# Substitutions in a minibinder modelled against Kluyvera lysozyme

The target was lysozyme from Kluyvera, possibly a single domain of it.

Target sequence: MSTGITTPSPQGLEFIKRFQGLSLEKYRDAEGLWVIGYGHLIREGERFDGCLTHAQAEMLFEQDVENYRQWLCQGINAPLAQHQFDALLSLAFSLGLEGLRQSAIVQAINRRDFNAALAEWLREEEQQSSLAFQRQAEASLFQSTGL

Starting binder sequence: MSILLKYYELTGYRNGAWQTLLQIILILIQETEDEEEKKYLEEAKEKLKKVAEEVREGKREDLSDEAFERIDKAVKEKGYKAILEEVDKLLEEQ

Predicted complex (target, then binder):
């Protein structure tokens, strides 16, 4: 485990919610995947047959955050500043665990090559997708010095 | 019970304004005990599901923040029946 930051800040959690948004009923996202709550990807075997309460959406969000936090703590070999951890956590909601394992961004961070990580974060294919604004915001957050 | 305050609390970049309004309606349905007011909310919900889907499909432009000020004011004056009335006006303005 790196000696850097291993937990999200409250500001990082709010950042993620602002990008994911809330849906109390399941819906299909632009990629065709079923989603509910704050960006919770509905897994095989899960059932959501009605409308969540807001409290239930918060609980799902907290569970997802903890799952991605655990992976980042184990899978990131470089010490991270708070804003870097928060940016990676936001990216995790887009990639999922398998996407994180295969991520060129994560590989560059583990080499301590943050310029390469940012280049991958902002690569041309991402800038032509519906997620371009989110990727740009995450990259800005990753670069910030805590301002 | 302010729709405008809930909007600022719940809005998200990927959800947009129409989807956020739908989530507010769903919360209000869960909280409202008056059956007539709940009926108005249910009618608004059905319209907004269609509108939110159109926005996600790229077939409709999203709303401005000023729309929520209009809806909030109308609800304070006339109750939940005003929601669908204001939604219909906003859609005609597009």
């Amino acid at each position: 485990m790196s000696t850097g930051i291993t937990t999200p800040s409250p500001q990082g959690l709010e950042f993620i919610k602002r990008f994911q948004g809330l849906s109390l009923e399941k819906y299909r996202d632009a990629e065709g995947l079923w989603v509910i709550g704050y960006g919770h990807l509905i897994r095989e075997g899960e059932r959501f047959d009605g409308c969540l309460t807001h409290a239930q959406a918060e609980m799902l969000f907290e569970q997802d955050v903890e799952n991605y936090r655990q992976w980042l703590c184990q899978g990131i070999n470089a010490p991270l500043a708070q804003h870097q951890f928060d940016a990676l956590l936001s990216l995790a909601f887009s990639l999922g665990l398998e996407g994180l394992r295969q991520s060129a961004i994560v590989q560059a961070i583990n080499r301590r090559d943050f310029n390469a990580a940012l280049a991958e974060w902002l690569r041309e294919e991402e800038q032509q997708s519906s997620l371009a604004f989110q990727r740009q915001a995450e990259a800005s957050l990753f670069q910030s010095t805590g301002l | 019970m302010s729709i405008l305050l809930k909007y600022y609390e719940l809005t998200g970049y990927r959800n947009g304004a129409w989807q956020t309004l739908l989530q507010i309606i769903l919360i209000l349905i869960q909280e409202t005990e008056d059956e007539e007011e709940k009926k108005y909310l249910e009618e608004a919900k059905e319209k907004l599901k269609k509108v939110a889907e159109e926005v996600r499909e790229g077939k409709r432009e999203d709303l401005s923040d000023e729309a929520f000020e209009r809806i909030d004011k109308a609800v304070k004056e006339k109750g939940y029946k005003a929601i669908l009335e204001e939604v219909d006006k906003l859609l005609e303005e597009q």

All structures and substitution effects were inferred from computational predictions rather than measured.

## p.Lys45His

Binder Lys45, in helix 3, had no persistent target contact. Relative to the starting design, p.Lys45His was predicted to bind better, and it became the reference, the best design so far. His45 only grazed target Glu25, while binder Tyr7 gained contacts with target Leu22 and His54, and backbone hydrogen bonds to target Arg18 were lost. The benefit may have reflected this rearrangement more than the histidine's own contact.

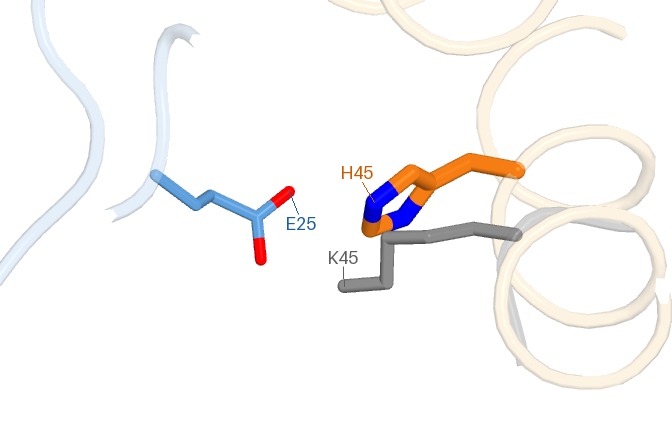
p.Lys45His is shown with target Glu25, with the old side chain gray, the new one orange and target residues blue. Only one of the repeated predictions is pictured each time, with dashes for its possible hydrogen bonds; the text counts only contacts that most of the models share.

## p.Tyr7Gln/p.Leu10Gln

In binder helix 1, Tyr7 lay against target Leu22 and His54, hydrogen-bonding to the latter, and Leu10 rested on target Lys17 and Tyr38. Together, the substitutions greatly decreased predicted affinity and were discarded. The variant could not be placed reliably on the target. Polar glutamines may have replaced the ring and aliphatic surfaces poorly, although neither substitution was tested alone.

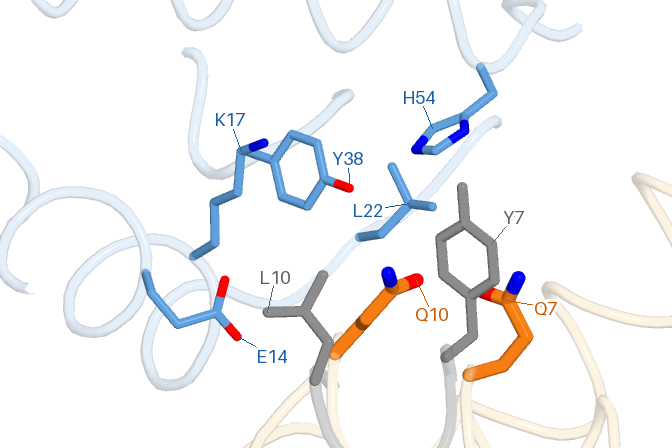
p.Tyr7Gln/p.Leu10Gln is shown with target Lys17, Leu22, Tyr38 and His54.

## p.Arg14Tyr/p.Ile27Phe

Binder Arg14, in the loop after helix 1, lay along target Phe19, Gln20 and Gly21 and hydrogen-bonded to the Phe19 backbone. Binder Ile27, in helix 2, touched target His54. Modelled binding showed a large loss against the reference, which was retained. No dependable binding mode emerged. Either new ring might have fitted poorly, but this trial could not separate their effects.

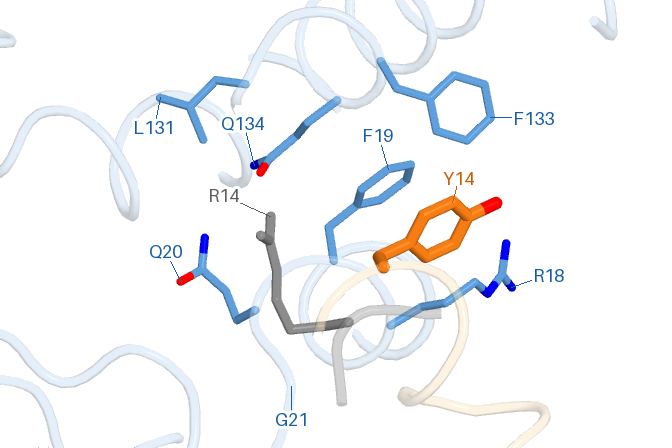
p.Arg14Tyr is shown with target Phe19, Gln20, Gly21 and Phe133.

## p.Glu9Asp

Binder Glu9, in helix 1, made marginal contact with target Arg18. The model suggested that p.Glu9Asp hindered recognition of the target, so Glu9 stayed. Asp9 had no lasting contact, and binder Tyr7 lost its hold on target Leu22 and His54. Aspartate preserved the charge, but its shorter reach and lower helix propensity may have unsettled this segment.

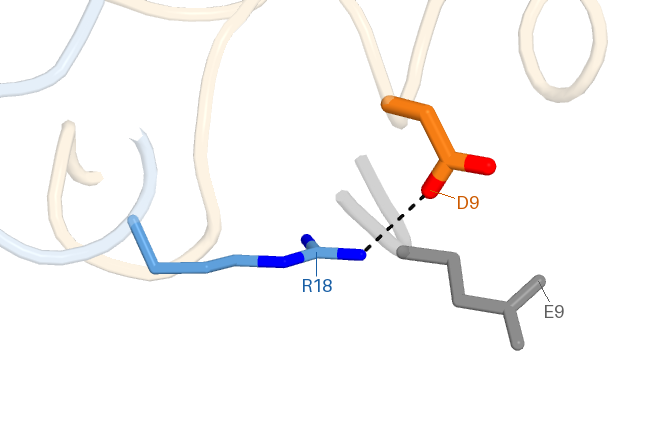
p.Glu9Asp is shown with target Arg18, with the old binder superimposed on the new pose.

## p.Tyr13His

Binder loop residue Tyr13 rested against Phe19 and Phe133, both in target helices. The p.Tyr13His variant was predicted to be much the weaker binder and was dropped. Its position on the target was uncertain. The smaller, more polar imidazole probably covered the phenylalanines less well than tyrosine did.

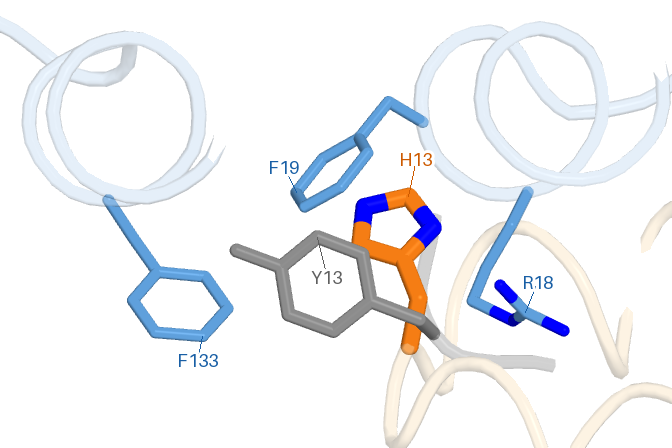
p.Tyr13His is shown with target Arg18, Phe19 and Phe133, with the variant superimposed on the earlier design's pose.

## p.Gln19Arg/p.Leu22Ala

In binder helix 2, Gln19 brushed target Ser23, and Leu22 had no consistent target contact. Relative to the reference, p.Gln19Arg/p.Leu22Ala was expected to bind better, and both substitutions were carried forward. The binder shifted, with Arg19 lying against target Tyr27 and Ala22 still making no regular contact. Binder Leu10 and Tyr13 formed backbone hydrogen bonds with target Leu22 and Arg18, respectively, while binder Tyr7 lost its contacts. Arginine suits aromatic surfaces, but the gain could not be assigned to either substitution alone.

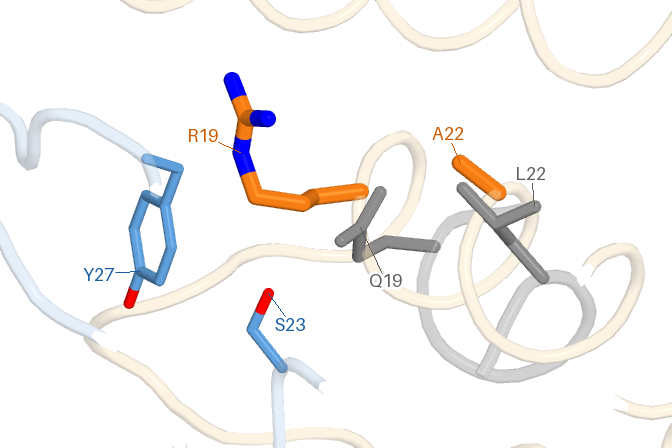
p.Gln19Arg/p.Leu22Ala is shown with target Ser23 and Tyr27.

## p.Arg14Ile

Binder Arg14 now formed a salt bridge with target Asp29, hydrogen-bonded to target Gln20 and the Phe19 backbone, and lay against target Val35. The p.Arg14Ile substitution sharply decreased computed affinity and was not kept. The model found no reliable arrangement for the complex. Isoleucine lacked the reach, charge and side-chain hydrogen-bond donors that this site appeared to favor.

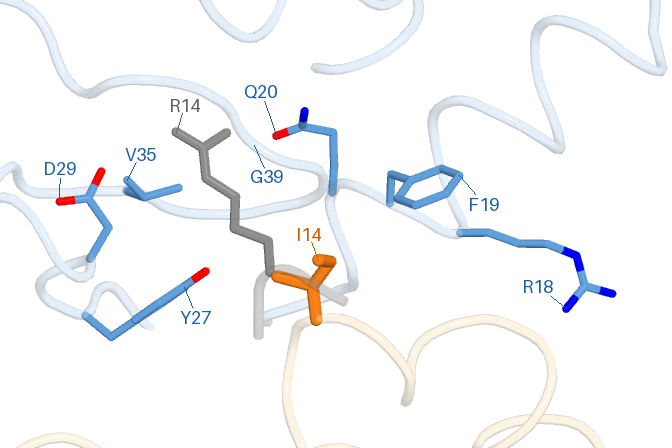
p.Arg14Ile is shown with target Phe19, Gln20, Asp29 and Val35.

## p.Arg19Ala

Binder Arg19 rested on Tyr27, in a target strand. For p.Arg19Ala, predicted binding fell far below that of the reference, and arginine was retained. Ala19 no longer engaged the target, and binder Tyr13 lost a hydrogen bond to the target Ser130 backbone. A methyl group was presumably too short to reach the tyrosine ring.

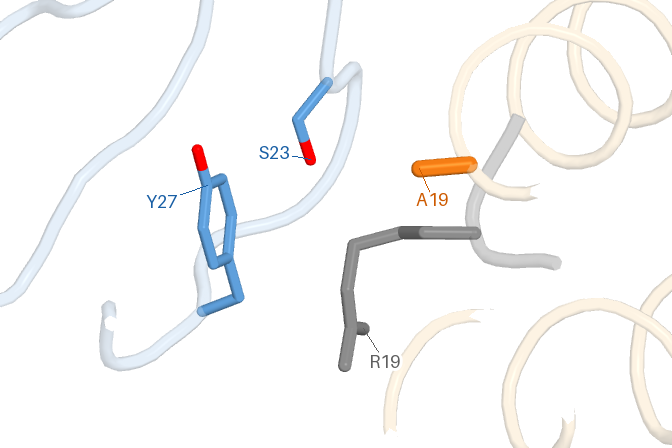
p.Arg19Ala is shown with target Ser23 and Tyr27.

## p.Gln23Phe

Binder Gln23, in helix 2, touched target Ser23 and hydrogen-bonded to target Glu25 and the Leu24 backbone. The model suggested that p.Gln23Phe severely hindered recognition, leaving the reference unchanged. Phe23 contacted target Ser23 and Tyr27, but the binder moved, breaking the backbone bonds from its Leu10 and Tyr13 to target Leu22 and Arg18. The ring could not replace the amide's hydrogen bonds, which probably helped to position helix 2.

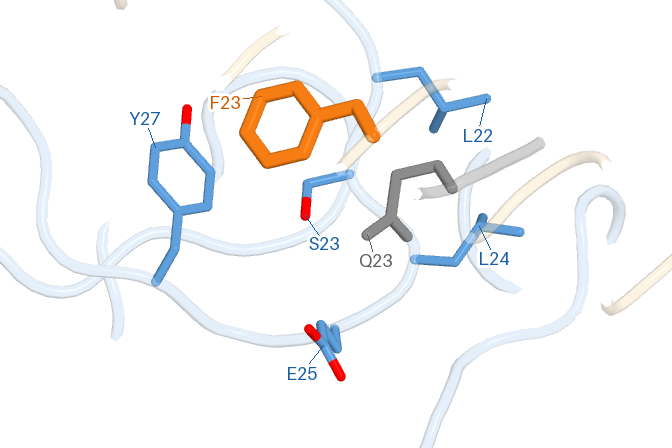
p.Gln23Phe is shown with target Ser23, Leu24, Glu25 and Tyr27.

## p.Glu53Met

Binder Glu53, in helix 3, had no stable contact with the target. The p.Glu53Met variant was expected to be the weaker binder by a wide margin and was set aside. Met53 likewise had none, so direct contacts did not explain the loss. Nearby, binder Arg56 exchanged its packing against target Arg28 for a hydrogen bond to that residue's backbone. The acid may have offset repulsion between these arginines.

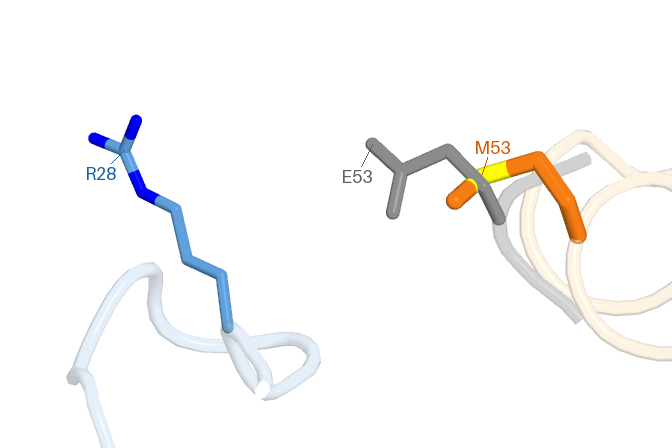
p.Glu53Met is shown with target Arg28.

## p.Arg14Tyr

Binder Arg14, which engaged target Phe19, Gln20, Asp29 and Val35, was replaced by tyrosine, this time alone. Relative to the reference, p.Arg14Tyr was predicted to bind worse, and it was not adopted. Tyr14 settled against target Phe19 and Phe133, giving up the salt bridge and hydrogen bonds. This aromatic contact may have made the loss milder than with isoleucine, without fully replacing arginine's polar interactions.

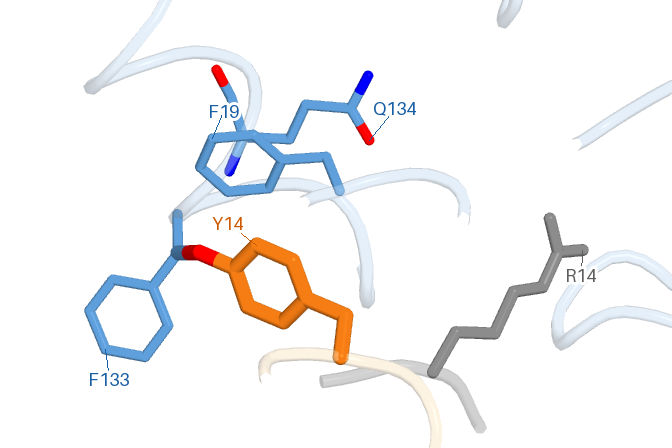
p.Arg14Tyr is shown with target Phe19, Phe133 and Gln134, with the old binder superimposed on the new pose.

## p.Asn15Val

Binder loop residue Asn15 touched target Gly21 and Tyr27 and hydrogen-bonded to the target Leu22 backbone. The p.Asn15Val substitution increased predicted affinity and entered the reference. Val15 lay against all three residues and formed a main-chain hydrogen bond with target Gln20, while binder Ile27 gained contact with target Leu24. Valine favors an extended backbone, which may have helped the loop pair with the target while adding nonpolar contact.

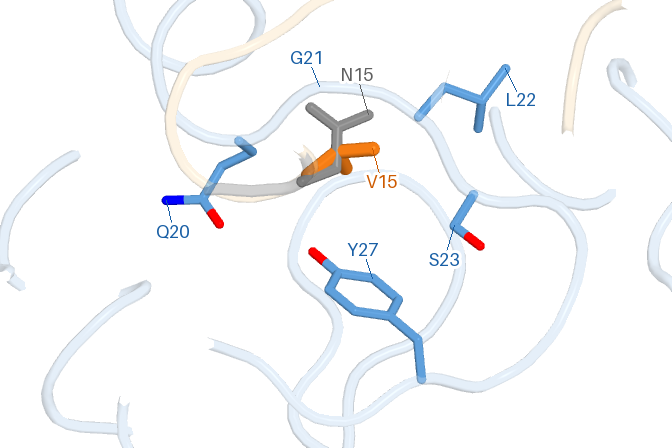
p.Asn15Val is shown with target Gln20, Gly21, Leu22 and Tyr27.

## p.Arg19Gln

Binder Arg19, still against target Tyr27, was returned to its starting identity. Computed binding of p.Arg19Gln showed a loss relative to the reference, so Arg19 remained. Gln19 kept contact with target Tyr27 and added a hydrogen bond to target Ser23. Its smaller penalty than alanine's suggested that reaching the ring mattered, and that arginine's longer, cationic side chain served best. The reversion also supported a contribution from Arg19 to the earlier paired gain.

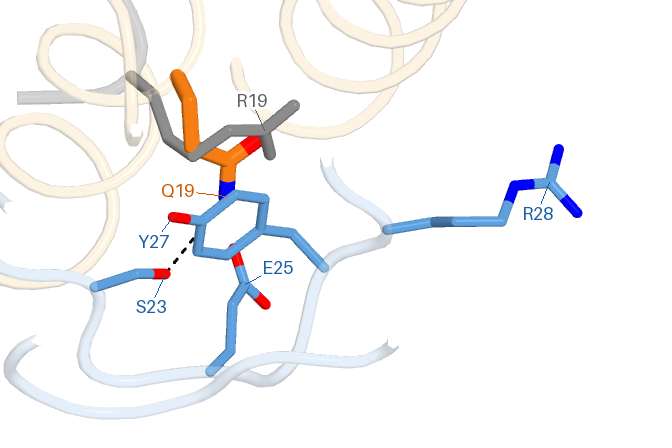
p.Arg19Gln is shown with target Ser23, Glu25, Tyr27 and Arg28.

## p.Arg56Lys

Binder Arg56, in helix 3, lay against target Arg28 and Asp29, despite sharing the former's charge. The model suggested that p.Arg56Lys hindered recognition, and the reference was kept. Lys56 instead hydrogen-bonded to the target Arg28 backbone and touched target Ala30. Because the charge was conserved, the flat guanidinium group may have provided packing that lysine could not.

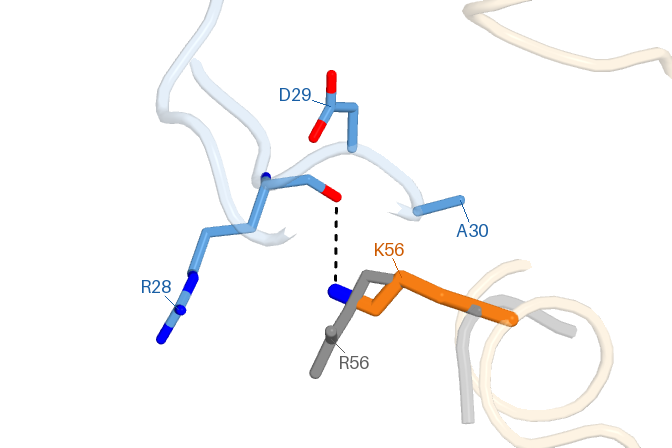
p.Arg56Lys is shown with target Arg28, Asp29 and Ala30.

## p.His45Ile

Binder His45 by now hydrogen-bonded to target Glu25. The p.His45Ile variant was modelled as a far weaker binder than the reference and was not retained. Ile45 made no sustained contact, and target Glu25 also lost its hydrogen bond with binder Gln23 and its packing with binder Lys49. Since the original lysine had also failed to engage the target, a compact hydrogen-bond donor seemed best suited to this polar cluster.

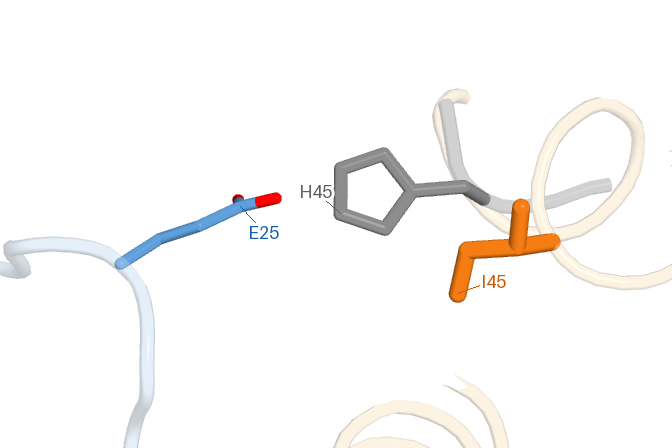
p.His45Ile is shown with target Glu25.

## Final design and the target's preferences

The best design was p.Asn15Val/p.Gln19Arg/p.Leu22Ala/p.Lys45His. It had a confidently modelled interface and was predicted to bind far better than the starting design.

Final binder sequence: MSILLKYYELTGYRVGAWRTLAQIILILIQETEDEEEKKYLEEAHEKLKKVAEEVREGKREDLSDEAFERIDKAVKEKGYKAILEEVDKLLEEQ

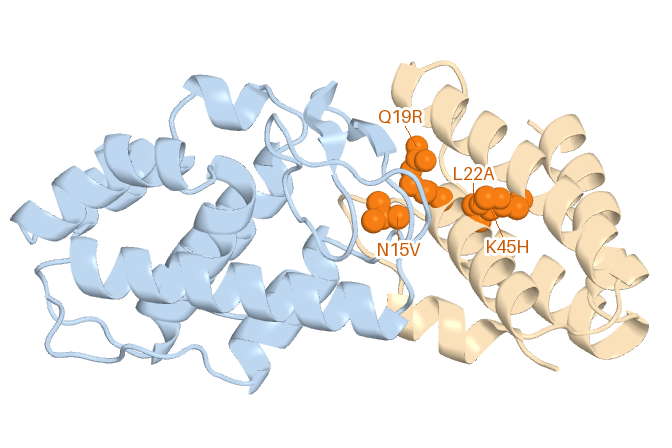
The final complex is shown with the target pale blue, the binder pale orange and side chains differing from the start as orange spheres.

The predictions favored a binder whose helix 1 and following loop hydrogen-bonded along the backbone of target Arg18 to Leu22. In that loop, they favored the large aromatic Tyr13 against target Phe19 and Phe133, the long, cationic Arg14 toward target Gln20 and Asp29, and the branched, nonpolar Val15 against target Gly21, Leu22 and Tyr27.

In the binder's helices, the preferred residues were Arg19 on target Tyr27 and the polar Gln23 and His45 around target Glu25, which also formed a salt bridge with binder Lys49. Binder Arg56 was favored beside target Arg28 and Asp29, as was the acidic Glu53, which paired with target Arg28 in the final model. Binder Leu26 and Ile27 covered target Leu24, although neither these nor binder Ala22 were varied alone.

The predictions argued against nonpolar replacements at binder positions 14, 23, 45 and 53, against shorter side chains at 9, 13 and 19, and against making 7 and 10 glutamine together. Preserving charge alone, at binder position 9 or 56, did not preserve predicted binding.